Interviewer: The target is an acyl-CoA thioesterase from Alcanivoracaceae, possibly one domain of it, and the starting design is a 92-residue minibinder.

Target sequence: MLTHTINPRFCDTDALGHINNTVMPVWFLEAREPILRLFNPDMDLQRGGIALVRTEIDYLGETRFGSPVTITTTVRRLGNSSFVLCHRLSQDGRDTARSLATLVNFDPVQRRAVPIPDTVRTALMKHYENGVTGGHSGHEEPPPDMPQT

Starting design: SLDDQVWSVVENSKDKKELFRGLARFAKRNGLTVQKEPDSILIRDGDEVIGQFQFDSKNRLQKFVFQSDGYIVSASVNLSGKIVNKKRVKAQ

This is the structural model for those sequences.
């Protein structure tokens, strides 16, 4: 399980002092970076190779300015070329948002999905969510391989 | 070794049901657990996933990886059910 901490910025607040819901996707992207580095350690943008093909966000409560937020990242599913990450946002010990992100290992030169390398696969396996997570563990369909564009 | 036991289970299993039962017995003997998913079987050491066996839409084994003792063992399975592309590499 990966953990990332963010101090909310005042500029991210709405008029009611709550963090704007448009901010969370950016925070989840920040939390995802260590996973992206498994495929591209140098973050060489010309190499490319991971496509975000679906994101789902549940807003579970209000997030406020003035306290740090924590994002945990786990691997929900691990397919041949695709995988699903679960990001959980919490503040003051209370979950405020949760995201499922579906990503595909993608060769940008050949413009097709490619298998996750074995070394990256075993690294992702270390962050697999445990078998006692609520409702969705072991019951979701595997993510489809991304079709070539 | 654990790797040799995994190879033996895979080679002696004709379908997903036999593979799951063989892996379950292997896991129990070694203090490990198995978790069944729609298109894979996972091997866990406590909360850590240390093996994944991937299946196609017809429940045929396509490939697997298993990590033990600082090594990653992996292989593919061809359409005839034969294990091909066996690898053993040091983890890291």
């Amino acid at each position: 399980m990966l953990t990332h901490t963010i101090n909310p910025r005042f500029c991210d607040t709405d008029a009611l002092g709550h963090i704007n819901n448009t901010v969370m996707p950016v925070w989840f992207l920040e939390a995802r970076e260590p996973i992206l580095r498994l495929f591209n350690p140098d973050m060489d943008l010309q190499r490319g190779g991971i496509a975000l093909v679906r994101t789902e966000i549940d807003y579970l409560g209000e997030t406020r300015f003035g306290s740090p937020v924590t994002i945990t990242t786990t691997v929900r599913r691990l397919g041949n070329s695709s995988f699903v990450l679960c990001h959980r946002l919490s503040q003051d010990g209370r979950d405020t948002a949760r995201s499922l992100a579906t990503l595909v290992n993608f060769d940008p030169v050949q413009r097709r999905a490619v298998p996750i390398p074995d070394t990256v696969r075993t690294a992702l396996m270390k962050h697999y969510e445990n078998g006692v997570t609520g409702g969705h563990s072991g019951h979701e369909e595997p993510p489809p391989d991304m079709p070539q564009t | 070794s654990l790797d040799d036991q995994v190879w033996s289970v895979v080679e002696n299993s004709k379908d997903k049901k036999e593979l799951f039962r063989g892996l379950a017995r292997f896991a129990k003997r070694n203090g490990l657990t198995v978790q069944k998913e729609p298109d894979s079987i996972l091997i866990r050491d406590g909360d850590e996933v240390i093996g994944q066996f991937q299946f196609d839409s017809k429940n045929r084994l396509q490939k697997f990886v298993f990590q033990s003792d600082g090594y990653i063992v992996s292989a593919s399975v061809n359409l005839s059910g034969k294990i091909v592309n066996k690898k053993r590499v040091k983890a890291q």

How does the binder sit?

Designer: Its strands lie across a target helix and the neighbouring strand and loops. The binder's V49, V65 and I72 cover the helix, which includes the target's T122 and M125, while its S74 hydrogen-bonds to the target's D118. Binder Q52 reaches target L78 and R121, and binder E37 and L42 meet target Y128. Binder R44 and D47 lie against target N130. All structures and outcomes here are computed, not measured.

Interviewer: Each step alters the incumbent, the best design so far. Substitutions are always in the binder, and the residues they touch are the target's. Take E37->M/D47->L/Q54->H. E37 forms a salt bridge with R77 and a hydrogen bond to Y128, D47 rests on N130, and Q54 grazes G79, N80 and R121. What happens to predicted affinity?

Designer: It falls sharply. M37 loses both polar bonds, L47 still rests on N130, and H54 settles against G79 and N80. The lost bonds may matter, but three simultaneous substitutions leave the cause open.

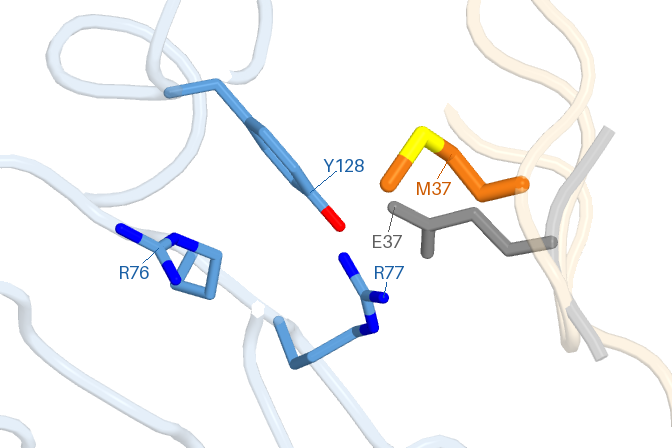
E37->M beside target R76, R77 and Y128, with the old side chain gray, the new one orange and the target's residues blue. Here and below, any dashes link polar atoms that lie close in one sampled model; only those that persist from model to model count as bonds in the text.

Interviewer: E37->S/P38->K/Q54->H changes two of those positions, plus a loop proline that lies against P142. Does predicted binding survive intact?

Designer: No, it weakens greatly, and the binder has no reliable placement. Serine is probably too short for glutamate's bonds, and losing proline may loosen the loop, but neither effect is isolated.

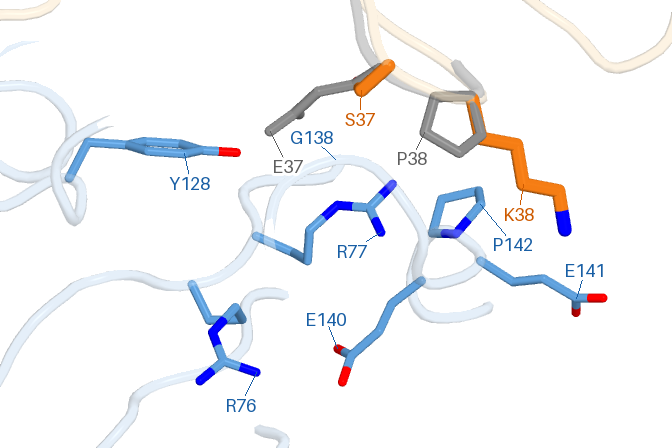
P38->K and E37->S overlaid on the incumbent's pose, near target R77, Y128 and P142.

Interviewer: Does Q54->L alone, replacing that glancing contact on strand 3, strengthen the modelled hold?

Designer: Yes, it strengthens predicted binding, and this becomes the incumbent. L54 packs against G79. Glycine has no side chain, so its exposed backbone plausibly suits a compact nonpolar neighbour.

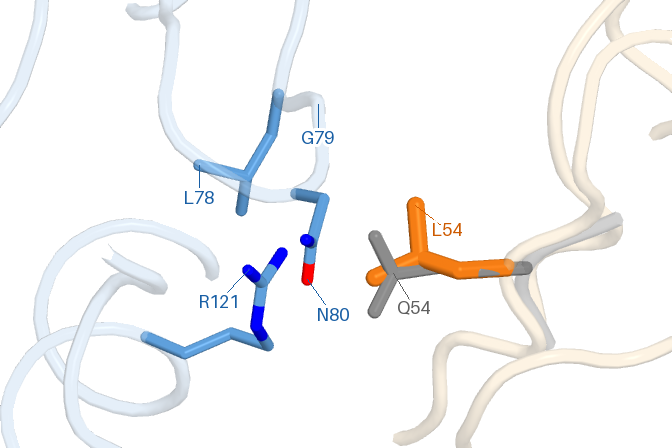
Q54->L with target L78, G79, N80 and R121.

Interviewer: What does L54->W, at that contact with G79, do to expected affinity?

Designer: It reduces it greatly. W54 hydrogen-bonds to the L78 backbone and leans on R121. Elsewhere, binder Q67 gains contact with T122, while binder V65 leaves D118 and M125. The large ring may disturb the fit more than its new bond repays.

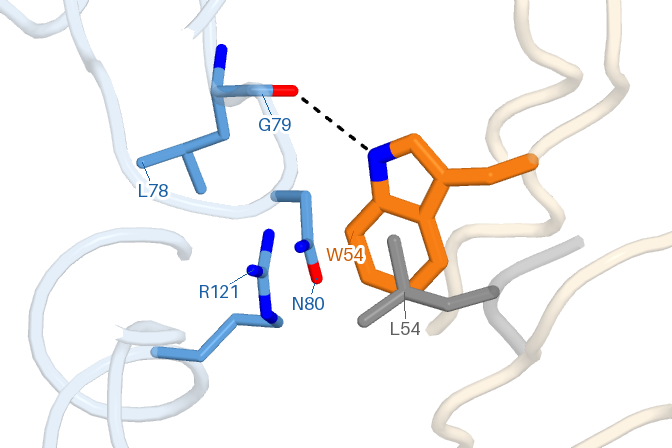
L54->W with target L78, G79, N80 and R121.

Interviewer: Consider L42->I/L54->Y/V65->N. L42 on strand 2 touches Y128, L54 touches G79, and V65 on strand 4 sits against D118, R121, T122 and M125. Does binding hold up in the prediction?

Designer: No, it is far weaker, with no dependable pose. Another ring at 54 and a polar amide against the helix are both plausible causes, and the isoleucine could contribute.

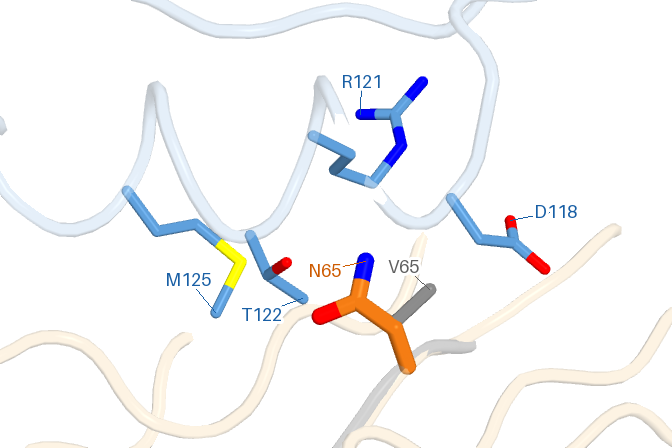
V65->N overlaid on the incumbent's pose, with target D118, R121, T122 and M125.

Interviewer: Does V65->F, at that same spot on the helix, tighten the predicted grip?

Designer: No, predicted binding gets much weaker, and no convincing arrangement emerges. Both residues are hydrophobic, so size is the likely problem: a phenyl ring may not fit between sheet and helix.

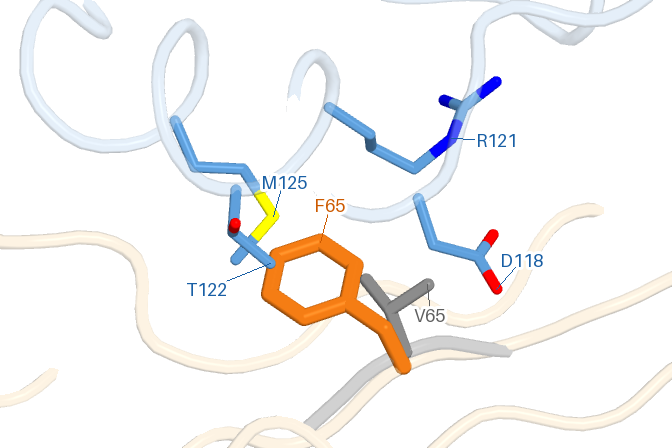
V65->F overlaid on the incumbent's pose, with target D118, R121, T122 and M125.

Interviewer: G51 on strand 3 just brushes M125. How does G51->A affect computed affinity?

Designer: It leaves it about the same, so the incumbent stays. A51 also only brushes M125, suggesting room for a methyl group but little reward. Binder V65 loses its contacts with D118 and M125 at no evident cost.

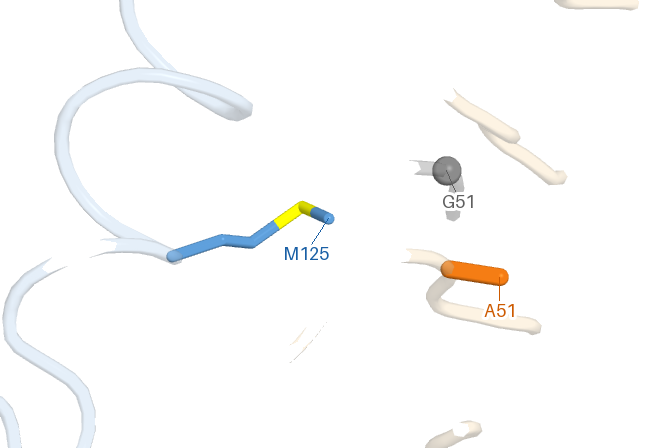
G51->A beside target M125.

Interviewer: Now W7->Y/G51->A/Q67->I. W7 in helix 1 has no lasting target contact, G51 brushes M125, and Q67 on strand 4 skims T122 and K126. Is predicted binding preserved?

Designer: Yes, and it improves, so all three enter the incumbent. I67 packs on T122, Y7 stays off the interface, and A51 still brushes M125. V65 again leaves D118 and M125. Isoleucine suits a strand and could cover threonine's methyl group, making it an attractive explanation, but its contribution is not isolated.

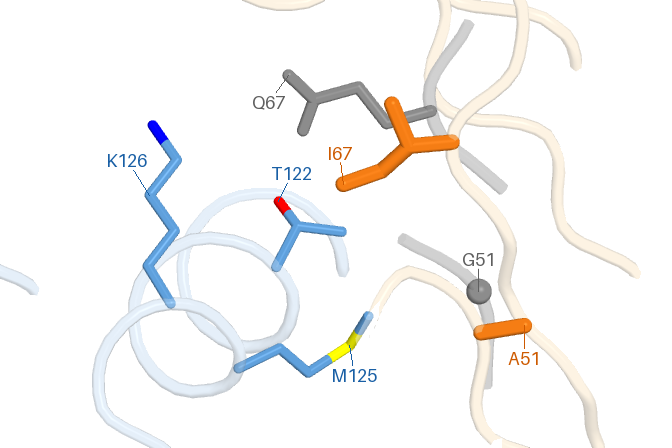
Q67->I and G51->A with target T122, M125 and K126.

Interviewer: In this incumbent, K63 on strand 4 forms a salt bridge with D118, close to the like-charged R121. Q35 and E48 graze G131 and K126, respectively. Does Q35->L/E48->Y/K63->D strengthen the expected hold?

Designer: No, predicted binding gets far weaker, and the pose is uncertain. Aspartate at 63 could repel D118, even with R121 nearby, though the other substitutions may share the blame.

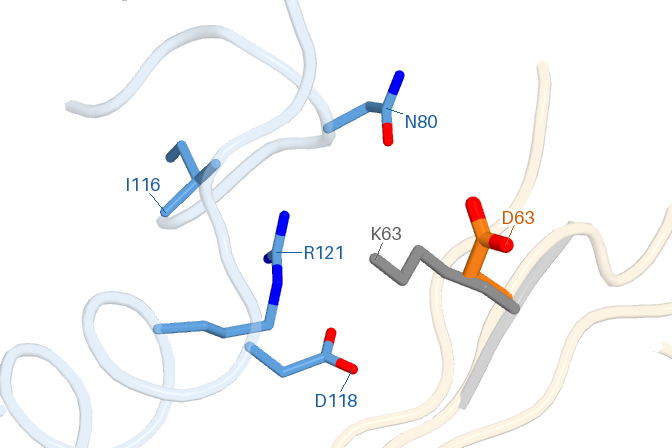
K63->D overlaid on the incumbent's pose, with target N80, I116, D118 and R121.

Interviewer: Q52 on strand 3 packs against L78 and hydrogen-bonds to both its backbone and R121. What does Q52->N do to predicted affinity?

Designer: It reduces it. N52 keeps the bond to R121 but loses both interactions with L78. The amide is the same, one carbon closer to the binder's backbone, so reach probably matters.

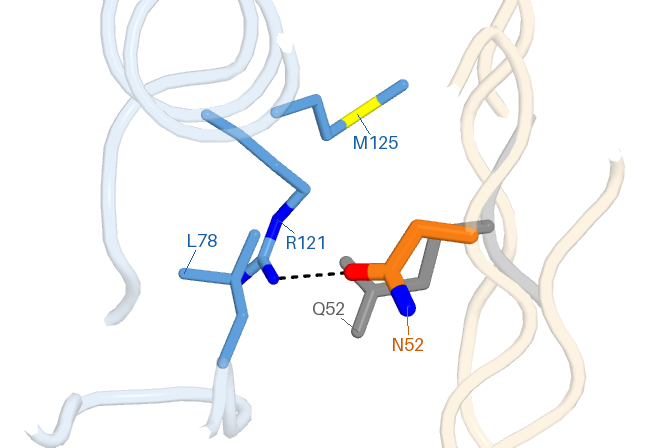
Q52->N with target L78, R121 and M125.

Interviewer: E37 on strand 1 now packs on Y128 and hydrogen-bonds to it, without its earlier salt bridge. Does modelled binding survive E37->M alone?

Designer: Yes, essentially intact, and the incumbent is retained. M37 makes only faint contact with R77 and Y128, so the hydrogen bond seems dispensable here. That cautions against blaming methionine for the first step's result, although the surrounding design differs.

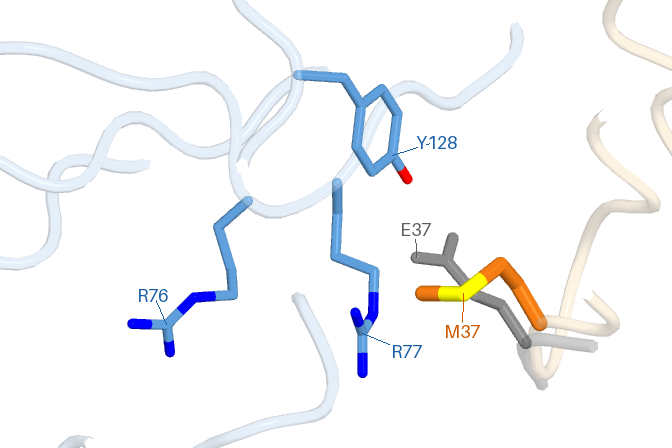
E37->M with target R76, R77 and Y128.

Interviewer: L54 now lies against both G79 and N80. Does L54->F make the predicted hold stronger?

Designer: No, it becomes much weaker. F54 keeps both contacts and adds R121, but binder Q52 stops packing on L78. As with tryptophan, a ring seems to crowd this corner despite finding something extra to touch.

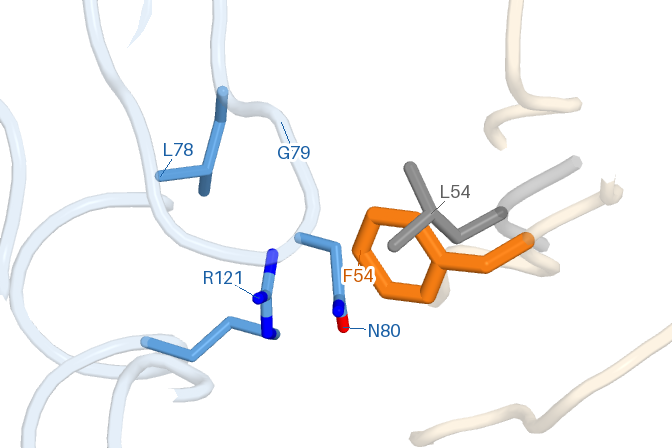
L54->F with target L78, G79, N80 and R121.

Interviewer: What does K63->H, at the salt bridge with D118, mean for computed affinity?

Designer: Little changes, and the incumbent keeps lysine. H63 hydrogen-bonds to D118, binder L54 gains R121, and V65 regains D118 and M125. A mostly neutral histidine may trade the salt bridge for less repulsion from R121.

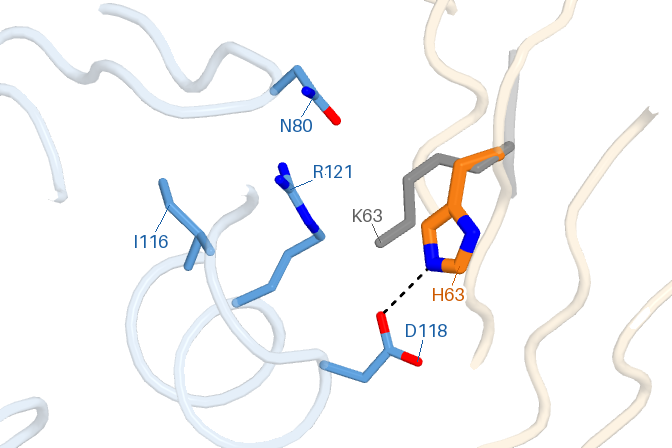
K63->H with target N80, I116, D118 and R121.

Interviewer: Does predicted binding withstand Q52->F, where glutamine links L78 and R121?

Designer: No, it weakens greatly. F52 packs on L78, R121 and M125 but cannot make either hydrogen bond. Binder E37 also leaves Y128, while binder P38 picks up E141. Hydrophobic bulk apparently cannot replace a well-placed amide.

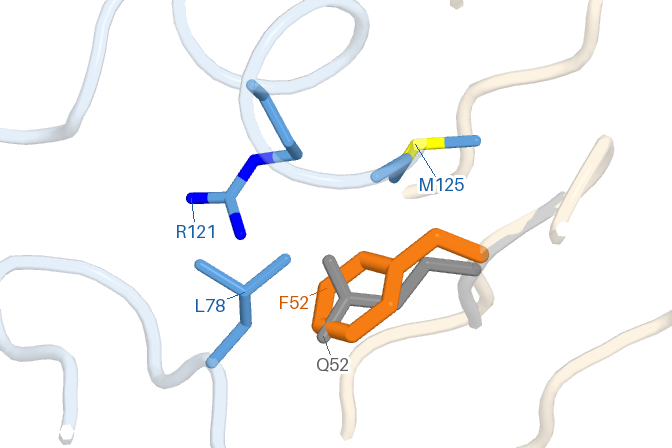
Q52->F with target L78, R121 and M125.

Interviewer: Q52->E/L54->W/D69->E changes that glutamine, the leucine on G79 and N80, and a loop aspartate with no stable target contact. Is the modelled hold any stronger?

Designer: No, it is far weaker, and no trustworthy pose is found. Glutamate has glutamine's reach but cannot donate a hydrogen bond to a backbone carbonyl. Tryptophan was already costly alone, though, so glutamate's effect remains unknown.

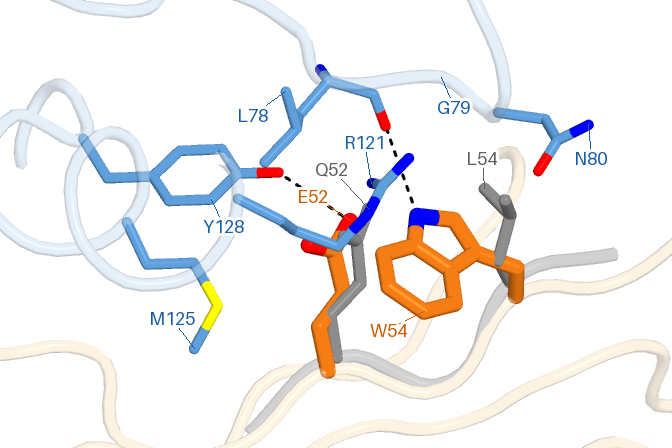
Q52->E and L54->W with target L78, G79, N80, R121, M125 and Y128.

Interviewer: L42 packs on Y128, V65 on R121, and I72, on strand 5, on T119 and T122. What does L42->W/V65->D/I72->R do to expected affinity?

Designer: It lowers it steeply, leaving the binder's position unresolved. Two charges replace nonpolar side chains against the helix, where shedding their water is probably costly. Tryptophan may add crowding, and the effects cannot be separated.

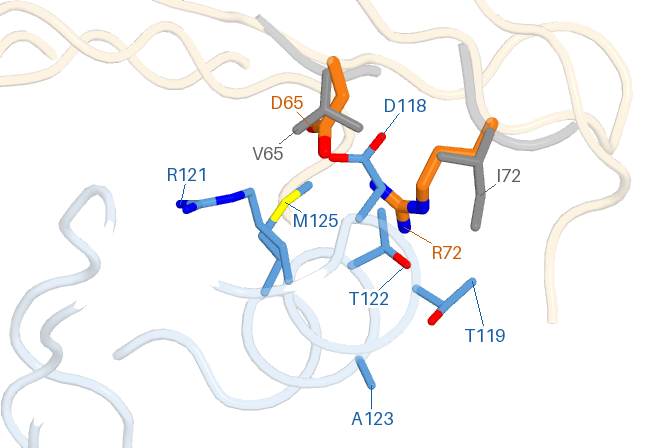
I72->R and V65->D overlaid on the incumbent's pose, with target D118, T119, R121, T122 and M125.

Interviewer: With E37 bonded to Y128, E48 grazing K126 and V65 on R121, does predicted binding come through E37->D/E48->A/V65->N?

Designer: No, it is much weaker. D37 keeps the hydrogen bond but not the packing, A48 makes no steady contact, and N65 still lies on R121. Those small differences hardly explain the drop. A polar residue at 65 is a suspect, since every variant carrying one fares badly, though always alongside other substitutions.

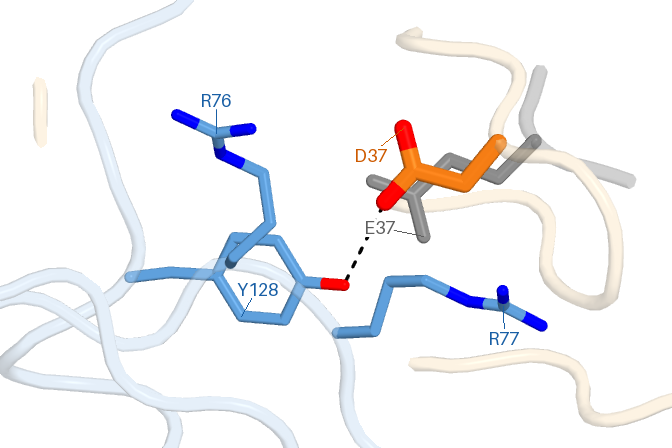
E37->D with target R76, R77 and Y128.

Interviewer: Q35 skims G131, P38 now only skims P142, and K63 pairs with D118. Does Q35->S/P38->N/K63->H strengthen computed binding?

Designer: No, it stays roughly where it was, and so does the incumbent. The pose shifts: S35 has no steady contact, N38 grazes R76, R77 and Y128, and H63 bonds to D118. V65 regains D118 and M125, while E37 leaves Y128. This edge of the interface appears adaptable.

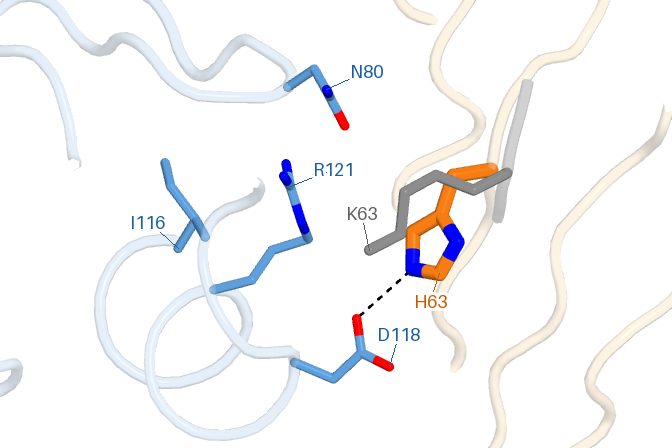
K63->H with target N80, I116, D118 and R121.

Interviewer: Which design comes out best overall?

Designer: The one carrying W7->Y/G51->A/Q54->L/Q67->I. Its predicted binding is far better than the starting design's, and its interface is modelled with confidence.

Final design: SLDDQVYSVVENSKDKKELFRGLARFAKRNGLTVQKEPDSILIRDGDEVIAQFLFDSKNRLQKFVFISDGYIVSASVNLSGKIVNKKRVKAQ

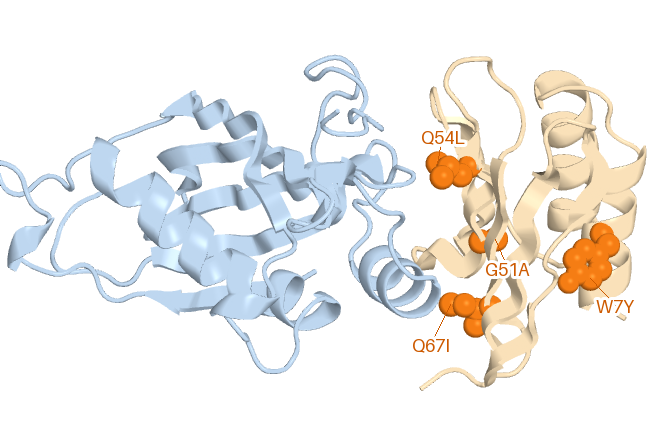
The whole final complex, with the target pale blue, the binder pale orange and the side chains that differ from the start as orange spheres.

Interviewer: What does this target want from a binder?

Designer: The predictions favor modest nonpolar side chains framing a precisely placed amide. Binder Q52 has the length and chemistry to link the target's L78 backbone with R121, and binder L54 covers target G79 and N80. The binder's V65, I67 and I72 lie along the target helix at R121, T122 and T119, though the latter two are never changed alone.

Toward the target's D118, lysine or histidine serves at binder position 63, alongside S74. The binder's L42 and V49 cover target Y128, and its R44 and D47 meet the E129 and N130 loop; these persist, but their individual worth is untested. Binder positions 35, 37 and 38 tolerate some change.

The predictions argue against aromatic rings at binder positions 52, 54 and 65, and against a shorter amide at 52. Less certainly, they disfavor an acid at 63, a polar residue at 65 and a charge at 72. At this site, they favor side chains that fit the available space over those that simply touch more of the target.